# Mutating a minibinder against the UPF0102 protein ABS36_01400

The starting design is a 66-residue minibinder modelled against the UPF0102 protein ABS36_01400 from unclassified Acidobacteriota. All structures and binding outcomes here come from computation, and none has been measured.

Target sequence, possibly one domain of the protein: MPTPDARQAAGLRGEDLACAELRRRGYAITARRYRSRYGEIDIIAERDGTIVFVEVKARTTARRGTAAESVPAWKRRRLGAIALGWLAATHRAHARCRFDVVAIDGLGTPAETIAIIENAFQWGG

Starting binder: PKEDFTMFEFFIEAVKFIAENTPDPEELEEELAEIFAVAIGKGFTKEELAELYELMARILREAKKQ

Modelled complex:
């Protein structure tokens, strides 16, 4: 019973659900698990000319305290570096961009919830 | 304006991260030049671009001392 494999499988299911929810809301999925030398962004989506970099936070428990509150500053900085590399490589310097979190609580249970938290990362203030 | 504030600080933080994780000065210079080109396309103010440029210049000077 591989606990690390179970966590990976839950993460992949969370990403699938996040993509489905984004598509339902009219987003186009531009990339999944985009990797650079600095790490990985879970989902890159776009709608109405806005590029949205998405972090998926999925948990099997339905405890209080949203997954969005767990994105620390060092991870935000890393995600920023990955995103800028993508913008440079795809020549989208003029596109509006933001970072969102898709928070999934109670994954795989009757209490499952999915929320999109727009502009989840604030830079200062 | 939330979007402008968020995007500029995003560039600043990403540049700092890139500097910490790109030890080769030639590779670092290339990456920072690409990021600055993206920044010009975002329409930041002259003051913001100057601040970003100054940060990048300090980073490159430190990298080349090695």
């Amino acid at each position: 019973m591989p606990t690390p494999d179970a966590r990976q499988a839950a993460g992949l299911r969370g990403e699938d659900l996040a993509c489905a929810e984004l598509r339902r809301r009219g987003y186009a999925i531009t990339a999944r698990r985009y990797r650079s030398r600095y790490g990985e962004i879970d989902i890159i989506a776009e709608r109405d000319g806005t590029i949205v970099f998405v972090e998926v936070k999925a948990r099997t428990t339905a405890r209080r305290g949203t997954a969005a509150e767990s994105v620390p500053a060092w991870k935000r900085r890393r995600l920023g570096a990955i995103a800028l590399g993508w913008l440079a490589a795809t020549h989208r310097a003029h596109a509006r961009c933001r970072f969102d979190v898709v928070a999934i609580d109670g994954l795989g249970t009757p209490a499952e919830t999915i929320a999109i938290i727009e502009n989840a990362f604030q830079w200062g203030g | 304006p939330k979007e402008d504030f968020t995007m500029f600080e995003f560039f600043i933080e990403a540049v700092k991260f890139i500097a910490e994780n790109t030890p080769d000065p030639e590779e670092l210079e290339e990456e920072l030049a690409e990021i600055f080109a993206v920044a010009i396309g975002k329409g930041f103010t002259k003051e913001e671009l100057a601040e970003l440029y100054e940060l990048m210049a300090r980073i490159l000077r430190e990298a080349k001392k090695q």

Two binder helices face the target. On the first, Phe10 lies against target Gly80, Leu84, Phe99 and Trp123, and Phe17 against target Tyr38, Arg77, Arg78 and Ala81. On the second, Glu27 forms a salt bridge with target Arg37, Glu31 hydrogen-bonds to target Tyr38, and Gly41 and Lys42 reach the target loop from Ala93 to Ala95. Each variant is made from the best design so far, the current lead, and compared with it.

## 1. Proline in place of Lys2

Binder Lys2, in the N-terminal loop, only grazes target Gln122. With proline here, predicted affinity is essentially unchanged, and the starting design stays the lead. Proline is just as peripheral, and a new salt bridge from binder Glu20 to target Arg77 brings no evident benefit.

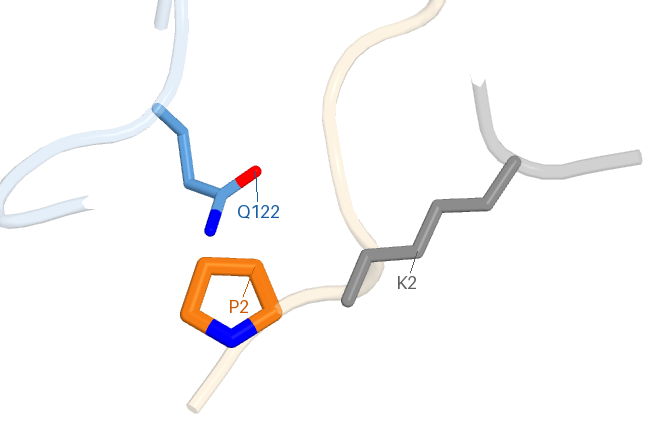
Proline (orange) in place of Lys2 (gray) near target Gln122 (blue), with the old binder laid onto the new pose. The close-ups each come from a single predicted structure, whose polar contacts are dashed; the discussion ignores those that don't recur across predictions.

## 2. Arginine in place of Lys2

Arginine keeps the positive charge of binder Lys2 beside target Gln122. Predicted affinity holds level, and the mutation is not kept. Arginine rests on target Gln122 and hydrogen-bonds to the backbone of target Asn119, while binder Ala14 loses target Gly80. Contacts from a probably mobile terminus may be worth little.

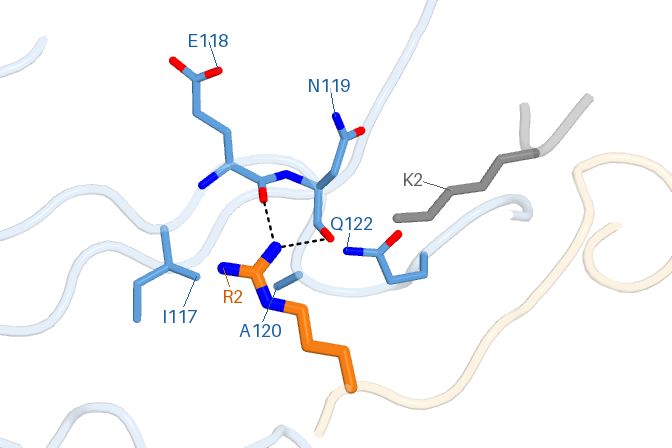
Arginine in place of Lys2 near target Asn119 and Gln122, with the old binder laid onto the new pose.

## 3. Aspartate in place of Glu9

Binder Glu9, on the first helix, leans on target Trp123. Shortening it to aspartate leaves predicted affinity about the same, and the lead stands. Aspartate makes no lasting target contact, which suggests that the glutamate's contact contributes little.

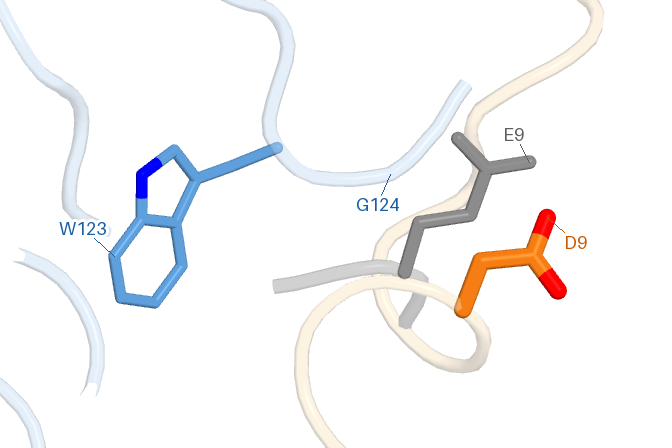
Aspartate in place of Glu9, with target Trp123 and Gly124.

## 4. Glutamate in place of Lys42

Binder Lys42, on the second helix, touches target Ala93 and hydrogen-bonds to the backbone of Ala93 and Ala95. Predicted affinity decreases with glutamate, so lysine stays. The variant has no reliably predicted pose. A plausible reason is that glutamate cannot donate hydrogen bonds to backbone carbonyls as lysine can.

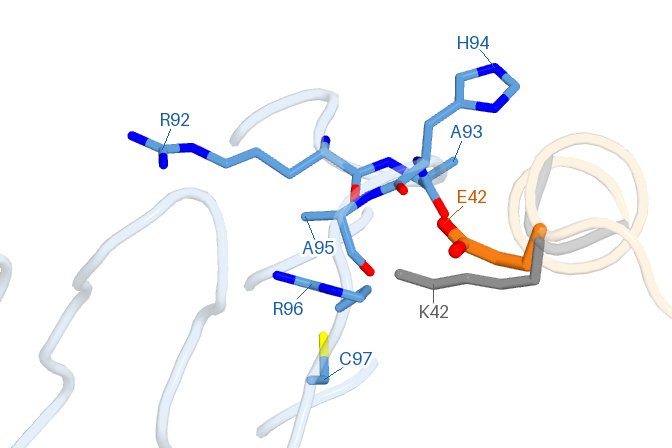
Glutamate in place of Lys42, laid onto the earlier design's pose beside target Arg92 to Cys97.

## 5. Methionine in place of Thr22

Binder Thr22, in the loop between the two helices, hydrogen-bonds to target Tyr38. Methionine increases predicted affinity, and this variant becomes the current lead. The hydrogen bond gives way to packing against target Arg37. The longer, flexible side chain probably suits the nonpolar stem of that arginine.

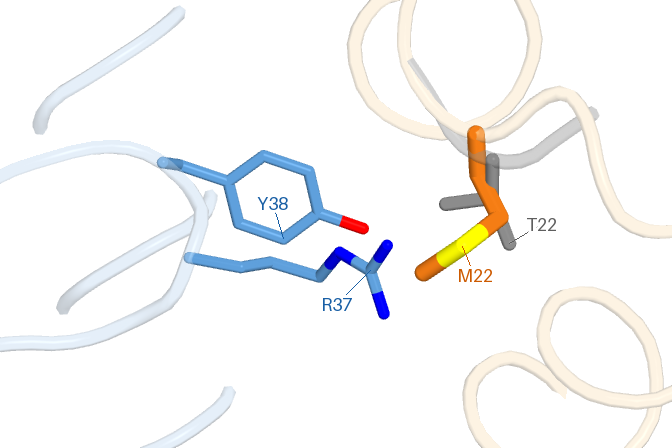
Methionine in place of Thr22, with target Arg37 and Tyr38.

## 6. Valine in place of Gly41

Binder Gly41, late in the second helix, hydrogen-bonds through its backbone to target His94. Valine makes no appreciable difference to predicted affinity and is not carried forward. It sits against target Ala93 and His94 without that bond, and binder Val38 loses target Leu87. The gains and losses may cancel.

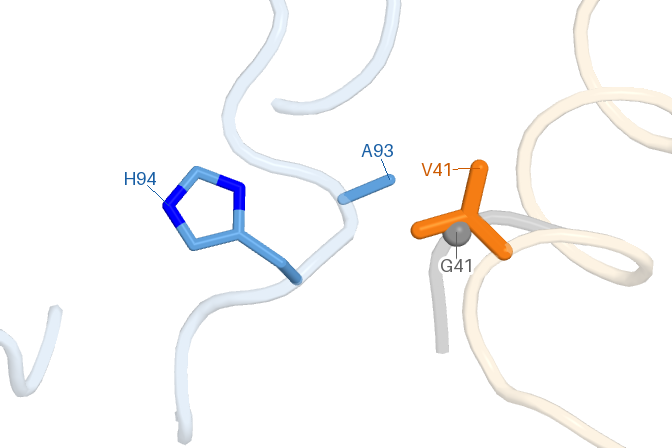
Valine in place of Gly41, with target Ala93 and His94.

## 7. Glycine in place of Glu34 and glutamine in place of Lys42

Binder Glu34 scarcely reaches target Ala88, while binder Lys42 bonds to the backbone of target Ala93 and Ala95. With both mutations, predicted affinity increases, and both enter the current lead.

Gly34 remains marginal to the interface. Gln42 keeps the hydrogen bonds and adds a backbone-to-backbone bond with target Ala93. A neutral donor may fit this loop better, or removing the glutamate may help, but the two effects cannot be separated.

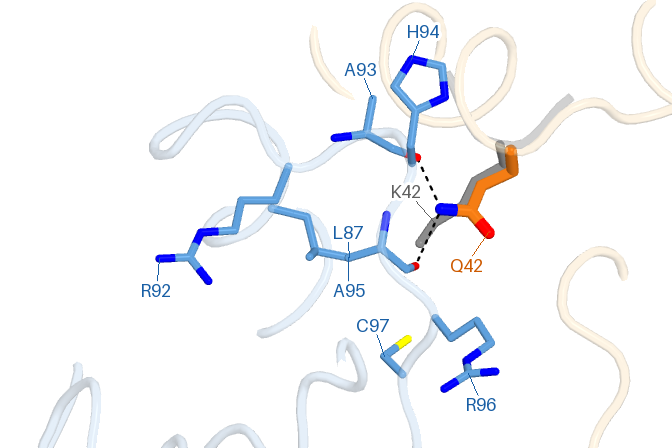
Glutamine in place of Lys42, with target Leu87 and Arg92 to Cys97.

## 8. Tryptophan in place of Gly34

Binder Gly34, on the second helix, has only a glancing contact with target Ala88. Predicted affinity decreases sharply with tryptophan, and glycine is retained. The ring presses on target Leu84, Gly85 and Ala88. Binder Met22 gains target Tyr38, but binder Asn21 loses it and binder Val38 loses target Leu87. The bulk may wedge the surfaces apart.

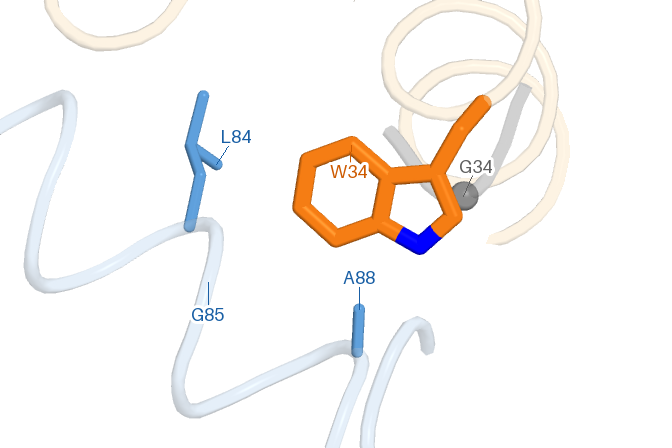
Tryptophan in place of Gly34, with target Leu84, Gly85 and Ala88.

## 9. Tryptophan in place of Phe10

Binder Phe10, on the first helix, nestles among target Gly80, Leu84, Phe99 and Trp123. Tryptophan brings an increase in predicted affinity and joins the current lead. It keeps those partners, adds target Ala83 and Cys97, and hydrogen-bonds to the backbone of target Gly80. Binder Ala14 also gains target Ala81. The larger ring probably fills this nonpolar patch better, and its NH supplies a donor that phenylalanine lacks.

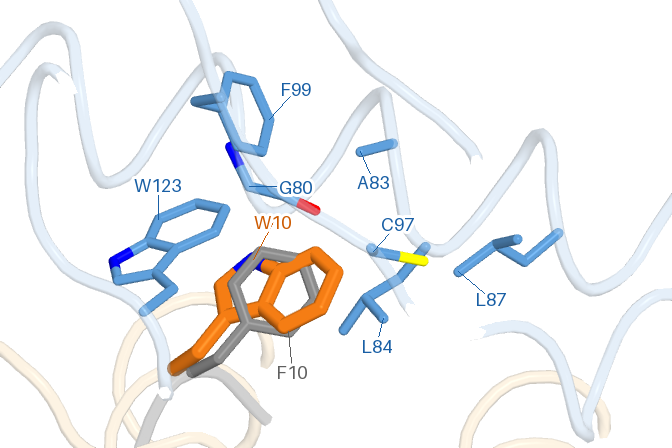
Tryptophan in place of Phe10, with target Gly80, Ala83, Leu84, Cys97, Phe99 and Trp123.

## 10. Glutamine in place of Gly41

Binder Gly41 still makes its backbone hydrogen bond to target His94. Glutamine causes a large decrease in predicted affinity and is dropped. It contacts target Ala93 and His94 without that bond, and new contacts appear along the binder's first helix. Valine gives up the same bond without penalty, so that loss alone is no explanation. A long polar side chain may fit poorly here, though the lead has also changed since variant 6.

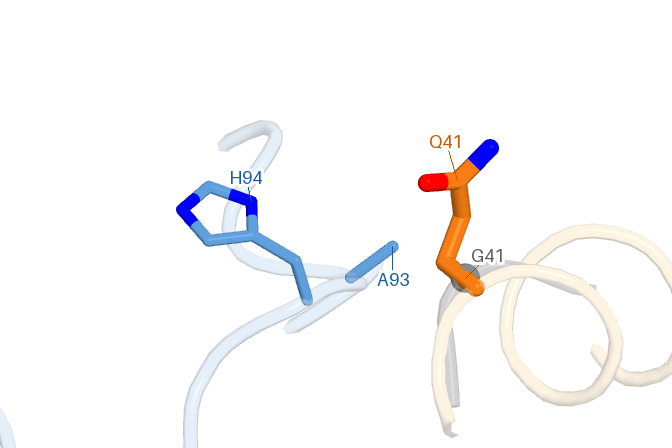
Glutamine in place of Gly41, with target Ala93 and His94.

## 11. Tryptophan in place of Glu13 and lysine in place of Glu31

Binder Glu13 forms a salt bridge with target Arg77, and binder Glu31 both touches and hydrogen-bonds to target Tyr38. Together the mutations decrease predicted affinity steeply, and neither is kept.

Trp13 lies on target Arg77, while Lys31 finds no stable partner. The pose shifts, and binder Trp10 leaves target Cys97 and Phe99. Removing two acids and adding a positive charge near an arginine-rich surface is probably unfavorable, but neither mutation can be singled out.

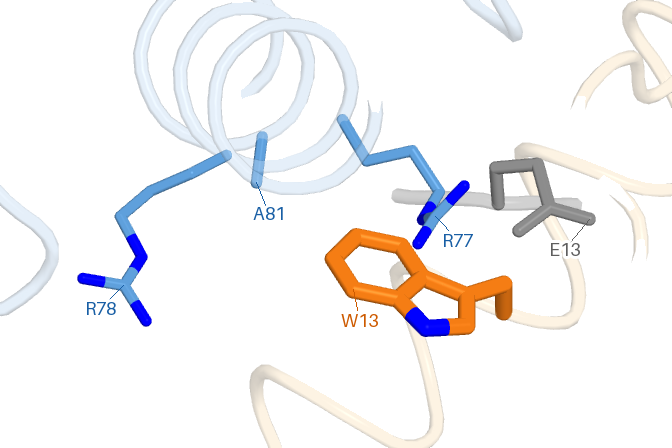
Tryptophan in place of Glu13, with target Arg77, Arg78 and Ala81.

## 12. Glutamine in place of Phe17

Binder Phe17, on the first helix, sits among target Tyr38, Arg77, Arg78 and Ala81. With glutamine, predicted affinity decreases greatly, so phenylalanine stays. No dependable pose emerges. A polar amide likely cannot replace a broad ring against the tyrosine and the arginine stems.

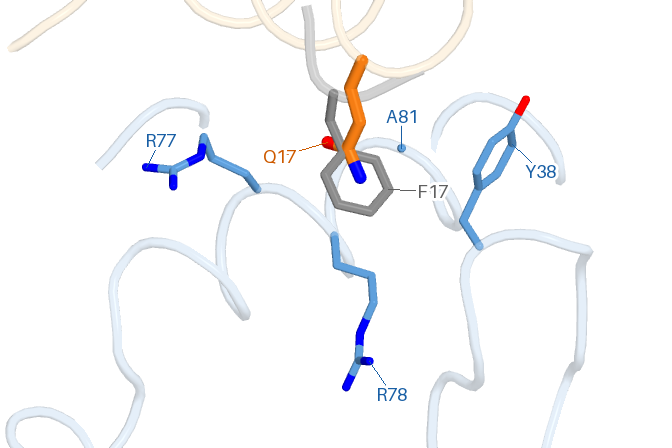
Glutamine in place of Phe17, with target Tyr38, Arg77, Arg78 and Ala81.

## 13. Isoleucine in place of Ala14

Binder Ala14, one helical turn from Trp10, touches target Ala81 and Leu84. Predicted affinity increases with isoleucine, making this variant the current lead. Ile14 keeps both contacts and extends to target Gly80 and Trp123, probably filling space that alanine leaves open.

Its neighbors rearrange. Binder Trp10 trades target Gly80, Leu84 and Cys97 for Arg76, and binder Met7 gains target Trp123 and Gly124.

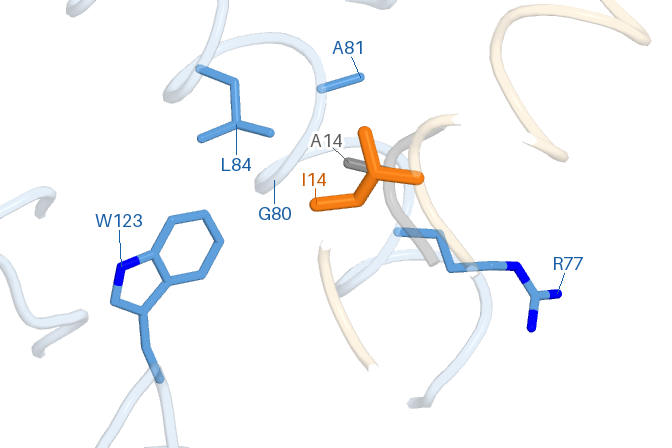
Isoleucine in place of Ala14, with target Gly80, Ala81, Leu84 and Trp123.

## 14. Lysine in place of Gly41

In the current lead, binder Gly41 retains its backbone bond to target His94. Lysine decreases predicted affinity by a wide margin and is set aside. It lies against target Ala93 and His94, while binder Gln42 loses its bond to target Ala95. As with glutamine, a long side chain may disturb the fit against this loop.

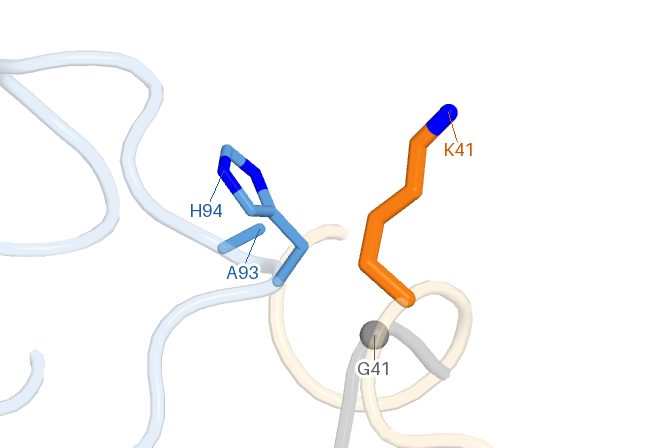
Lysine in place of Gly41, with target Ala93 and His94.

## 15. Valine in place of Glu31

Binder Glu31, on the second helix, rests against target Tyr38 and hydrogen-bonds to it. The valine variant shows a decrease in predicted affinity, so glutamate remains. Valine hardly reaches the tyrosine and has no side-chain acceptor, which likely explains the loss.

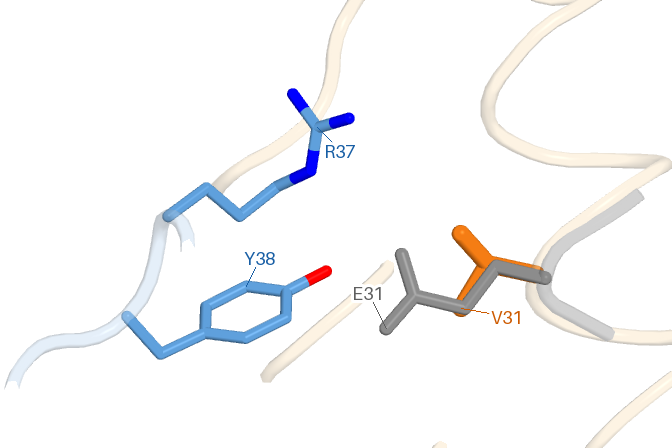
Valine in place of Glu31, with target Arg37 and Tyr38.

## 16. Glutamine in place of Glu13

Binder Glu13 now only brushes target Arg77. Predicted affinity is about the same with glutamine, and the lead is unchanged. Gln13 settles against that arginine, and the negative charge here appears dispensable in this lead.

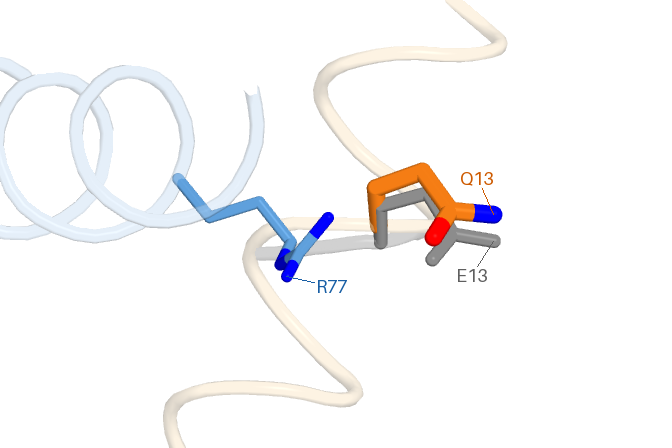
Glutamine in place of Glu13, with target Arg77.

## 17. Histidine in place of Gln42

Binder Gln42 hydrogen-bonds to the backbone of target Ala93 and Ala95. Histidine sharply decreases predicted affinity, and glutamine is kept. Histidine is modelled bonding to the same residues, so the contacts do not explain the result.

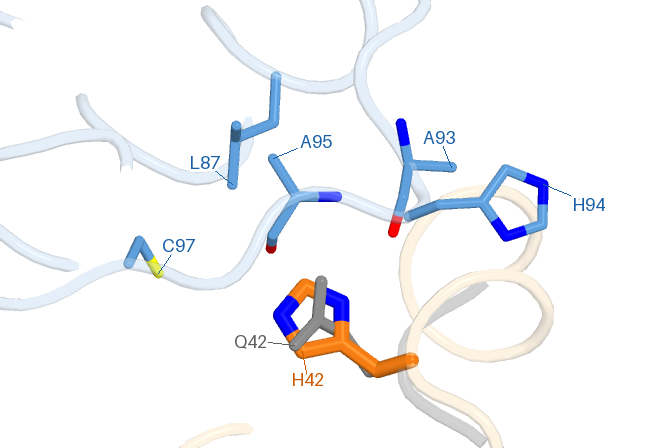
Histidine in place of Gln42, with target Leu87, Ala93, His94, Ala95 and Cys97.

## The best design and what the predictions favor

Variant 13 is the best design overall, with a large increase in predicted affinity over the start and a confidently modelled interface. Its mutations give it Trp10, Ile14, Met22, Gly34 and Gln42.

Final binder: PKEDFTMFEWFIEIVKFIAENMPDPEELEEELAGIFAVAIGQGFTKEELAELYELMARILREAKKQ

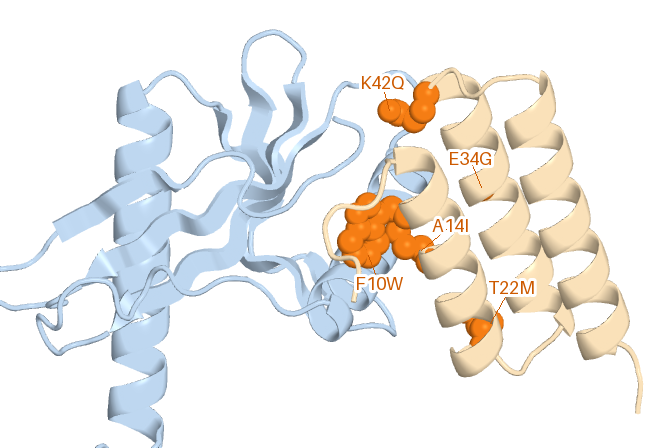
The final complex, with the target pale blue, the binder pale orange and the side chains that differ from the start as orange spheres.

On the binder's first helix, the predictions favor a nonpolar ridge facing the target helix from Arg76 to Leu84 and nearby Trp123. That means tryptophan at position 10, isoleucine at 14 and an aromatic ring at 17. Binder Met7, Phe11, Ile18, Ile35 and Val38 extend this surface, though none is tested by mutation.

Beside target Arg37 and Tyr38, they favor methionine at binder position 22 and a hydrogen-bonding glutamate at 31. The target backbone at Ala93 and Ala95 appears to suit a flexible donor at binder position 42, either lysine or glutamine, the latter favored together with glycine at 34.

The binder changes predicted to weaken binding are tryptophan at 34, long polar side chains at 41, glutamate or histidine at 42, glutamine at 17 and valine at 31. Mutations at binder positions 2 and 9, and glutamine at 13, make little difference. New contacts alone are a poor guide: added size is favored along the first helix's nonpolar ridge, while glycine remains the safest predicted choice at 34 and 41.